# Design review: a minibinder against a HIT domain-containing protein

## The starting design and how it sits

The starting design is a 71-residue minibinder that lays its first helix against a HIT domain-containing protein.

Target sequence: MKNCTFCKIIRGELPSAKIWENDDFLAILDVNPNTKGMTLFLTKQHFDSYINSLPDGTYNKYFQALKKVTSMLEKGLAVKRVAVAIEGMAINHAHIKLYPLHGLKDKFEEVLAKDRVYFEKYEGFLSTQLGPTKNIGELRKLAEEIKSKTRD

Starting design: GKDVPTELILMLFALYAQMAKEEIEAKRAKGEPLDVEAVLEKNIRKFREDAGGYEEKTEELRKKLEKEFLQ

Computed backbone of the complex, before any changes:
């Protein structure tokens, strides 16, 4: 699209630090990274940022390519894992955010943020921090509500 | 009004600042004719357009670029 920043990057009208590319997808380093090697993994075609709106074929190829890009980041940055986030509420062009997890040990060891957080509404960012413990009876009621609405 | 998402504004700010820098450095390295002020104005104008006319951030970009290349 003419005014989409990601489309401009793909057309070469804006600069980027490309790390991986095929016919359908482009991975570039984020220019405002919150960790070294933070990556934007884009569709080359302009699709809505809502991931479930992608055509099924593109959706499948995207997640297959994601495995390649995250593996490349792990090797190139010497990190054990890359976290993956998809929410799409800031830029309306399909993309996946990739966060290299620096400082992880070779063997699994729990890494858990100390502070808790709970969102009544989406605040413009995601977190993997824990929230308050909920009553299991209340959770079971919510689970039935969710299931009943998806069967109707 | 500001109808352009903040993340996009920050990305555009970084990208247009880098485009100005790259053009200036490339022309200096090649000894080509260079009007630094014209390069800055071009990128500042494009930023303003893409950022939805966000005047405060446009002036922040201008000050950053002028400090970097006109001092």
């Amino acid at each position: 699209m003419k005014n989409c920043t990601f489309c401009k990057i793909i057309r070469g009208e804006l600069p980027s630090a490309k790390i991986w590319e095929n016919d359908d997808f482009l991975a570039i380093l984020d220019v405002n990274p919150n960790t070294k090697g933070m990556t934007l993994f884009l569709t080359k075609q302009h699709f809505d940022s809502y991931i479930n709106s992608l055509p099924d074929g593109t959706y499948n190829k995207y997640f297959q390519a994601l495995k390649k890009v995250t593996s490349m980041l792990e090797k190139g940055l010497a990190v054990k894992r890359v976290a993956v986030a998809i929410e799409g509420m800031a830029i309306n062009h399909a993309h996946i955010k990739l966060y290299p997890l620096h400082g992880l040990k070779d063997k699994f060891e729990e890494v858990l943020a100390k502070d808790r957080v709970y969102f009544e509404k989406y605040e413009g960012f995601l977190s993997t921090q824990l929230g308050p413990t909920k009553n299991i009876g209340e959770l079971r009621k919510l689970a039935e509500e969710i299931k009943s609405k998806t069967r109707d | 009004g500001k109808d352009v998402p903040t993340e996009l504004i920050l990305m555009l700010f970084a990208l247009y600042a880098q485009m100005a820098k790259e053009e200036i450095e490339a022309k200096r390295a090649k000894g080509e004719p260079l009007d630094v002020e014209a390069v800055l104005e071009k990128n500042i104008r494009k930023f303003r357009e893409d950022a939805g006319g966000y005047e405060e951030k446009t002036e922040e970009l201008r000050k950053k670029l002028e400090k970097e290349f006109l001092q």

All structures here are computed, and every effect on binding is a judgement drawn from the predicted interface, not a measurement.

At one end of the helix, binder Glu7 forms a salt bridge with target Lys97 and, like the preceding loop residue Pro5, rests on target Ala90. Binder Leu8, Met11 and Leu12 gather around target Thr5, and binder Ala14 meets target Val31. Farther along, binder Leu15, Tyr16 and Met19 cover a nonpolar patch made of target Ile9, Leu14 and Pro15. From the second helix, binder Asp50 pairs with target Lys8.

Substitutions are all in the binder. Each design is made from, and compared with, the best so far, called the parent.

## The middle of the first helix

L15F ranks worse than the starting design. Leucine lies against target Ile9, Leu14 and Pro15, whereas the phenylalanine version cannot be placed reliably. The larger, rigid ring may fit this patch poorly.

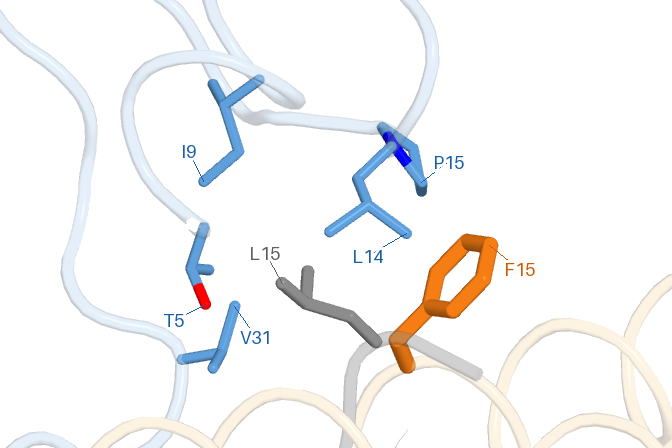
L15F beside target Ile9, Leu14 and Pro15, with the old side chain in gray, the new one in orange and target residues in blue. These views use one predicted model apiece and draw its polar contacts as dashes; a bond that most other predictions lack is treated as absent in the text.

With L10V, predicted affinity falls. Binder Leu10 makes a backbone hydrogen bond to target Asn32, and with valine the binding mode becomes uncertain. Valine has the same backbone groups, so that contact does not explain the loss.

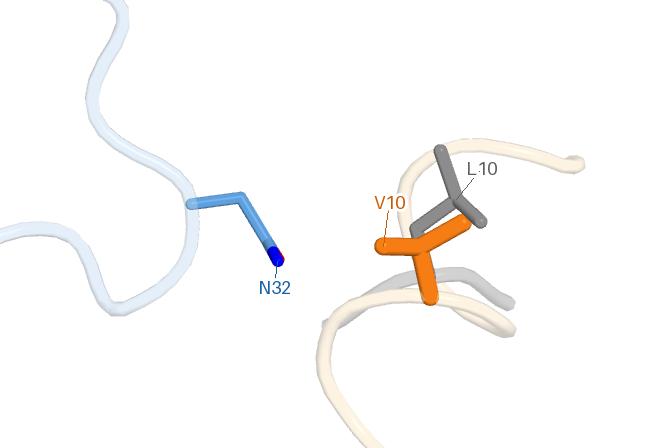
L10V next to target Asn32.

T6I with Q18E comes out ahead in the prediction and becomes the parent. Position 6 has no lasting target contact before or after. Gln18 has none either, but Glu18 settles against target Pro15 and Ile136, while binder Met11 loses touch with target Thr5. The new packing makes Q18E the likelier contributor, although the pair is not separated.

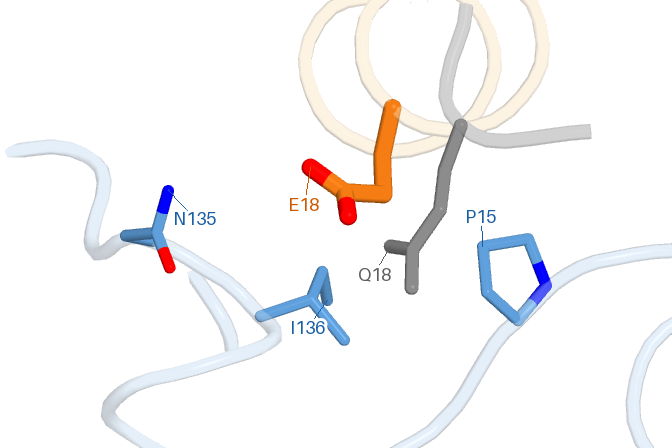
Q18E with target Pro15, Asn135 and Ile136.

## The early turns, around target Thr5 and Ala90

Combining L10M and L12Y is predicted to weaken binding greatly. In the parent, Leu10 only grazes target Asn32 and Leu130, and Leu12 rests on target Thr5. The variant has no dependable placement. Tyrosine may be too bulky beside Thr5, but the methionine could share the blame.

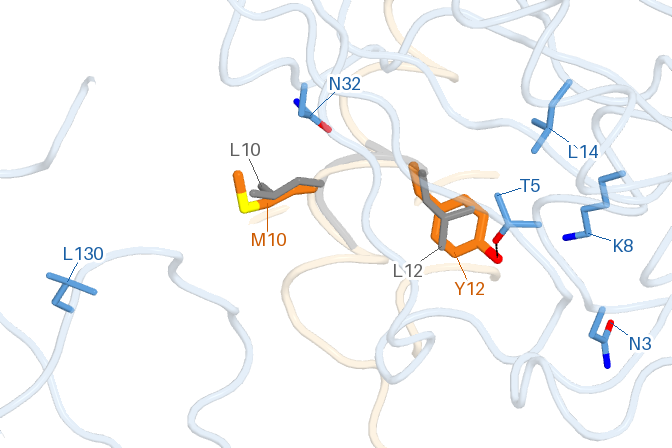
L12Y and L10M near target Thr5, Lys8, Asn32 and Leu130.

The design carrying P5I and L8Y is expected to be a weaker binder. The parent's Pro5 touches target Ala90 and its Leu8 lies against target Thr5 and Ile91, while the variant's position is unclear. Losing proline's rigidity just before the helix, or adding a large ring at position 8, could each be responsible.

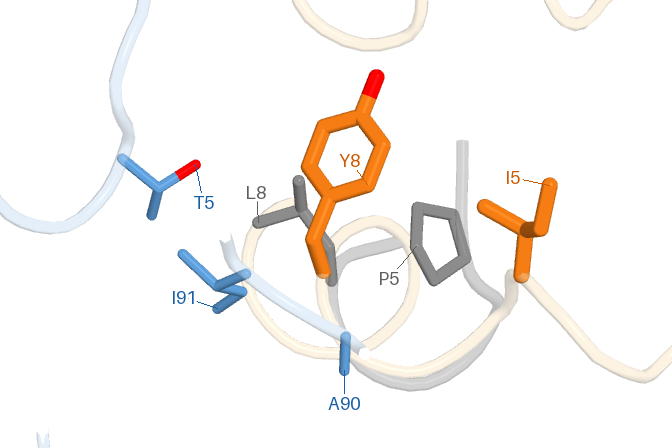
L8Y and P5I with target Thr5, Ala90 and Ile91.

L10Q together with K21H ranks worse. Gln10 still brushes target Asn32 but no longer reaches Leu130, and His21 gives up lysine's faint contact with target Asn135. Binder Glu7 also stops crowding the like charge of target Asp30, which ought to help. These small shifts offer no clear explanation.

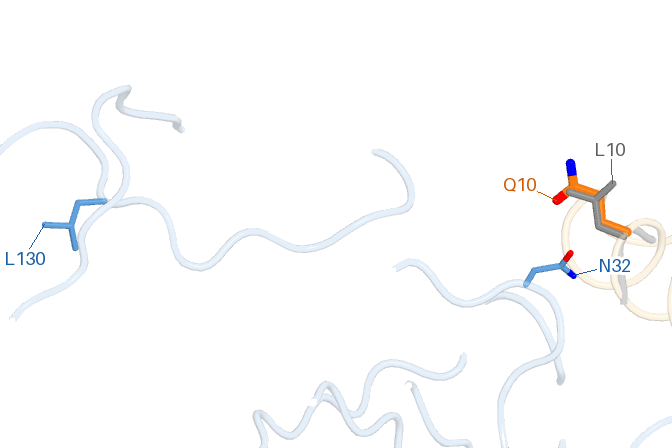
L10Q beside target Asn32 and Leu130.

L8D alone is predicted to strengthen binding, and it is carried forward. Leucine simply lies against target Thr5 and Ile91, whereas aspartate keeps the Ile91 contact and hydrogen-bonds to Thr5. Binder Met11 also regains its contact with that threonine. A short hydrogen-bond acceptor appears to suit this partly polar spot better than a hydrocarbon does.

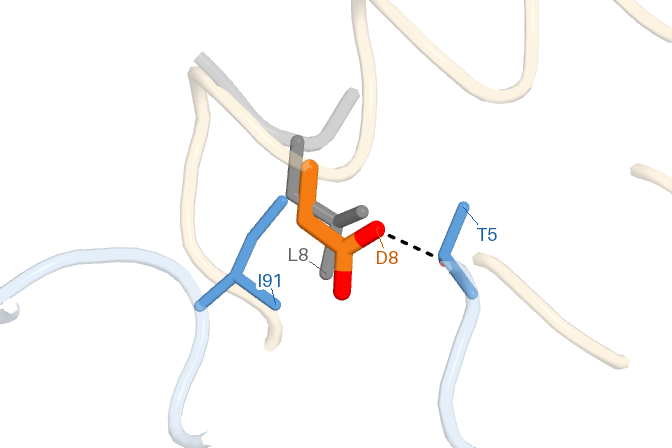
L8D with target Thr5 and Ile91.

With E7I and L12Q, predicted affinity falls sharply. The parent's Glu7 sits near target Asp30, touches Ala90 and Leu130 and pairs with Lys97, and its Leu12 meets target Thr5. No trustworthy arrangement emerges for the variant. Isoleucine cannot form the salt bridge, which is a plausible cost, though making position 12 polar may matter too.

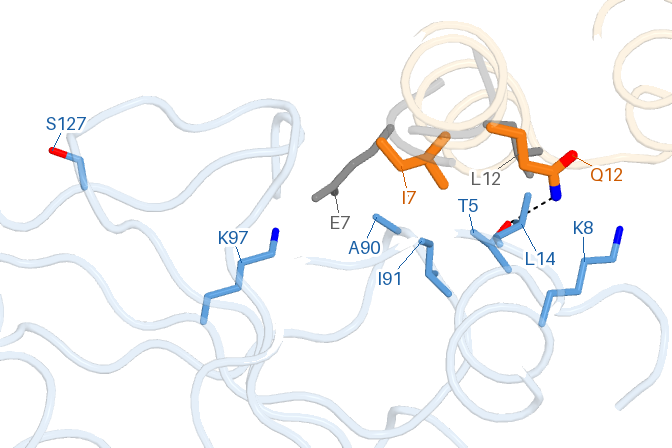
E7I and L12Q among target Thr5, Ala90, Ile91 and Lys97.

## The nonpolar face, from target Phe6 to Pro15

M11R plus Y16Q comes out far behind in the prediction. Binder Met11 nestles among target Thr5, Phe6, Val31 and Ile91, and binder Tyr16 leans on target Leu14. The new design is not docked with any certainty. A charge in methionine's largely nonpolar surroundings is probably costly, and losing the aromatic ring may add to that.

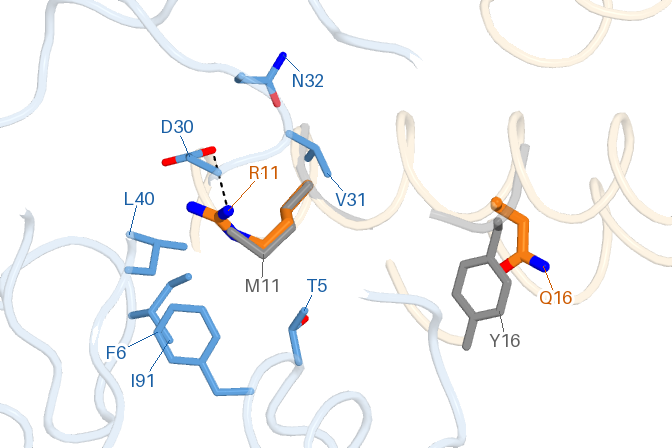
M11R and Y16Q, with target residues including Thr5, Phe6, Val31 and Ile91.

The pairing of L15M and M19H ranks far worse. Both original residues cover target Leu14 and Pro15, and binder Leu15 also reaches target Ile9. The variant's contacts are too uncertain to read. The patch may prefer leucine's branched shape, but the effect of the histidine cannot be separated out.

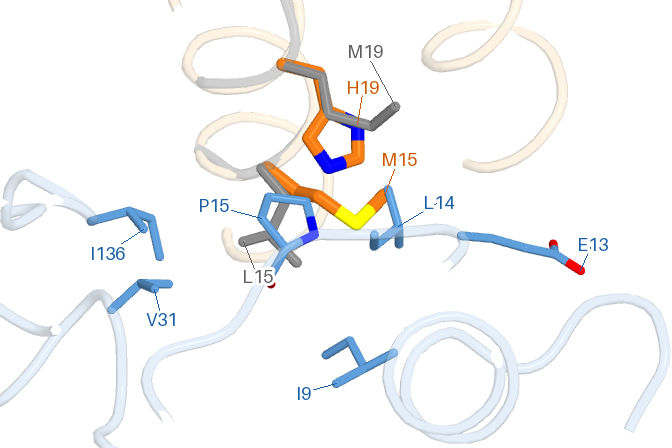
L15M and M19H laid onto the parent's pose, near target Ile9, Glu13, Leu14 and Pro15.

## The acidic positions facing target Lys97 and Ile136

D8I with E18N is expected to give a much weaker binder. Ile8 keeps the contact with target Ile91 but loses the hydrogen bond to Thr5. Asn18 leaves target Pro15, lies against Asn135 and Ile136, and hydrogen-bonds to the backbone of Lys134 and Ile136. Binder Leu10 also recovers its backbone bond to target Asn32. These added bonds apparently do not make up for removing one or both carboxylates.

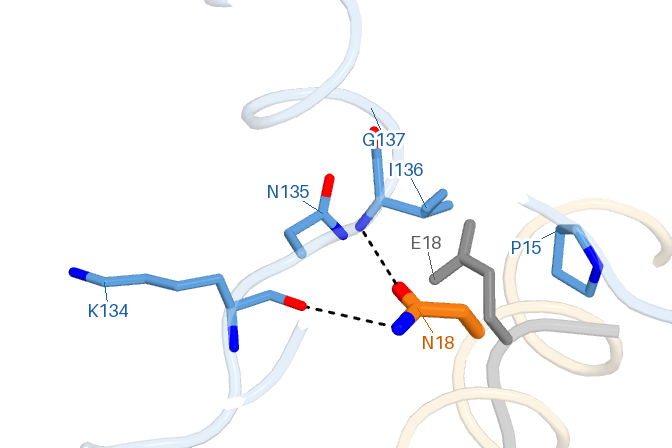
E18N beside target Pro15, Lys134, Asn135 and Ile136.

E7D and E18D, which shorten both glutamates, make predicted affinity fall steeply. Asp7 still touches target Ala90 and Leu130 but loses the salt bridge to Lys97, along with the close approach to Asp30. Asp18 stays on target Ile136 and bonds to its backbone, but leaves Pro15. Since charge is unchanged, reach seems to matter at one or both positions.

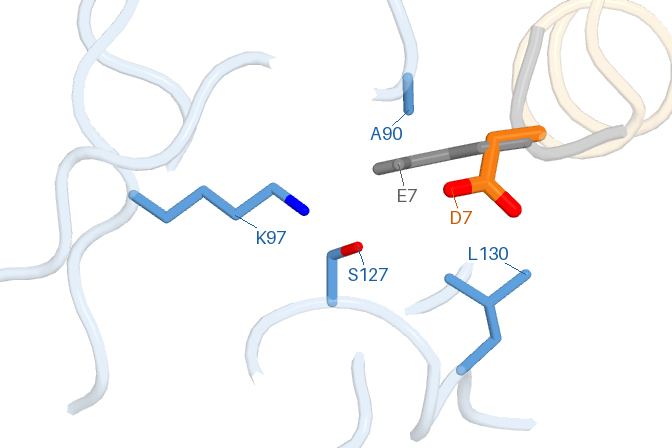
E7D with target Ala90, Lys97, Ser127 and Leu130.

M19N combined with D50Q ranks far worse than the parent. It replaces the methionine lying on target Leu14 and Pro15 and neutralizes the partner of target Lys8, and the prediction finds no convincing placement. Lost packing, the lost salt bridge or both could account for this.

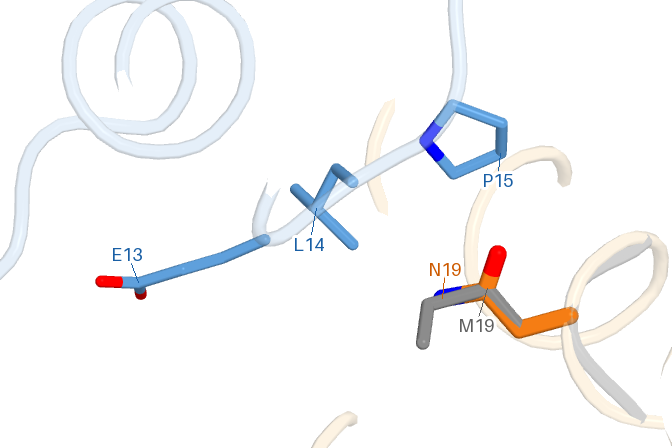
M19N laid onto the parent's pose, beside target Glu13, Leu14 and Pro15.

A design with E7Q and E18Y comes out behind in the prediction. Gln7 touches target Ala90 and Ile91, without glutamate's Leu130 contact or bridge to Lys97. Tyr18 retains target Pro15 and Ile136, adds Gly137 and hydrogen-bonds to Arg140. As position 18 gains contacts, the missing salt bridge is the more likely cause, though this remains an inference.

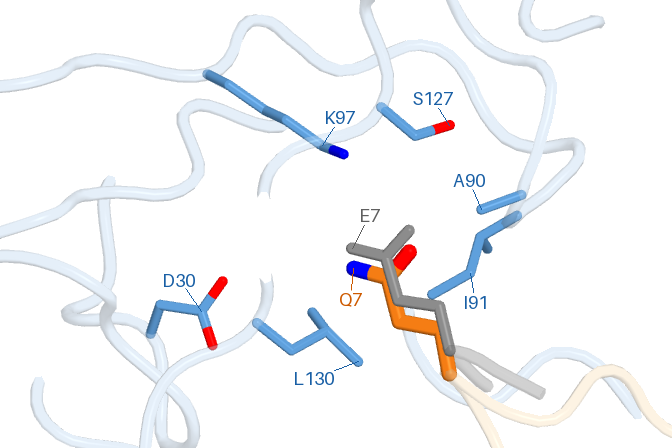
E7Q among target Asp30, Ala90, Ile91, Lys97 and Leu130.

## Around target Glu13, Leu14 and Pro15

M11Y and M19T together are predicted to weaken binding severely. The parent's Met11 fits among target Thr5, Phe6, Val31 and Ile91, and its Met19 covers target Leu14 and Pro15. How the variant sits is unresolved. Tyrosine may be too broad for the first site, and threonine too short for the second.

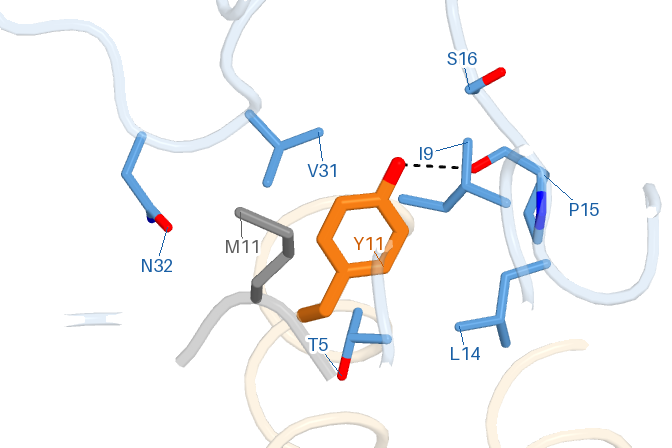
M11Y with target Thr5, Ile9, Leu14, Pro15 and Val31.

With M19R and Y54N, predicted affinity rises, and this design becomes the parent. Arg19 trades methionine's packing on target Leu14 and Pro15 for a hydrogen bond to the backbone of target Glu13, and binder Leu15 gains contact with target Val31. Position 54, in a loop, has no persistent target contact in either form. Arginine's length may allow a bond that histidine, asparagine and threonine cannot reach, but an indirect benefit from Y54N is also possible.

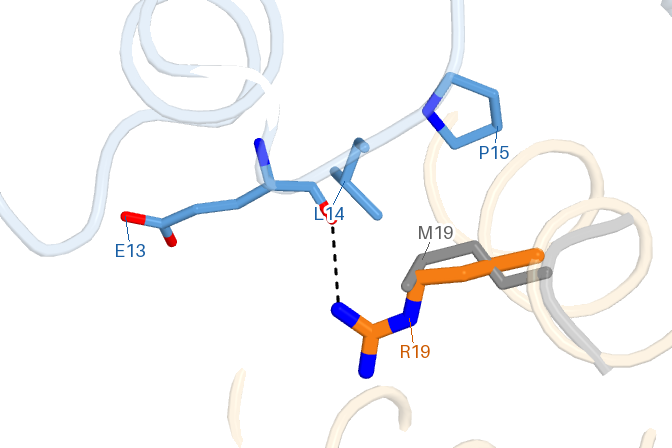
M19R beside target Glu13, Leu14 and Pro15.

L15Q with K21L ranks far worse. Gln15 keeps target Ile9 and Leu14 but loses Pro15 and Val31, and Leu21 lacks lysine's glancing contact with target Asn135. Elsewhere, binder Met11 picks up target Val31, and binder Glu7 comes close to the like charge of target Asp30. A polar amide on the nonpolar patch is the most plausible cause, though it is not tested alone.

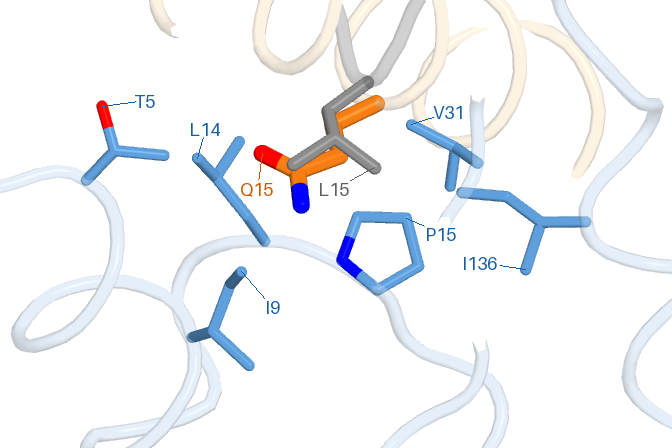
L15Q among target Ile9, Leu14, Pro15 and Val31.

## The whole interface

The best design overall carries T6I, L8D, Q18E, M19R and Y54N. It ranks far better than the starting design, and its interface is predicted with confidence.

Final design: GKDVPIEDILMLFALYAERAKEEIEAKRAKGEPLDVEAVLEKNIRKFREDAGGNEEKTEELRKKLEKEFLQ

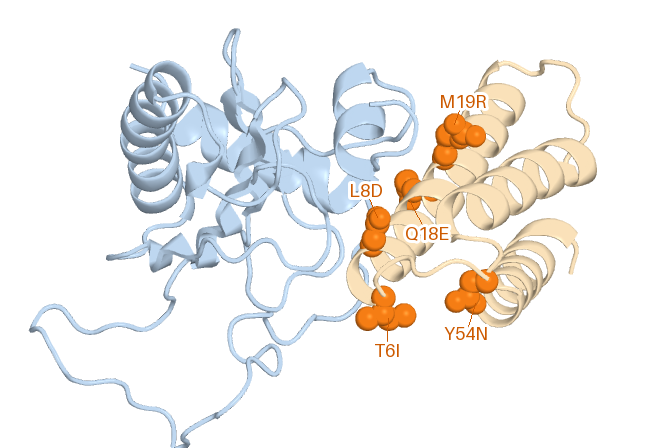
The final complex, with the target in pale blue, the binder in pale orange and the side chains that differ from the start as orange spheres.

## What this target wants from a binder

The predictions favor a helix with a nonpolar center and polar contacts at either end. At the center, binder Met11 lies against target Thr5, Phe6 and Ile91, and binder Leu15 against target Ile9, Leu14, Pro15 and Val31. Both positions appear to need a nonpolar side chain of about the present shape. Phenylalanine at 15 ranks worse on its own, and paired designs with methionine or glutamine at 15, or arginine or tyrosine at 11, rank far worse. Binder Pro5, Leu10, Leu12 and Tyr16 are also worth keeping, since every design that changes them falls behind.

At the start of the helix, the predictions favor glutamate at 7, which has both the charge and the length to pair with target Lys97, and aspartate at 8, which hydrogen-bonds to target Thr5. L8D is the only gain traced to a single substitution.

At the other end they favor glutamate at 18, against target Ile136, and arginine at 19, reaching the backbone of target Glu13, although both preferences rest on paired changes. Salt bridges from binder Glu22 to target Arg140 and from binder Asp50 to target Lys8 complete the modelled interface, with neither tested in isolation.

The changes to avoid are rings or polar groups at positions 11 and 15, and shortening or neutralizing the interface carboxylates. Extra hydrogen bonds are an unreliable guide, because every design that adds them at position 18 also alters position 7 or 8 and still comes out behind in the prediction.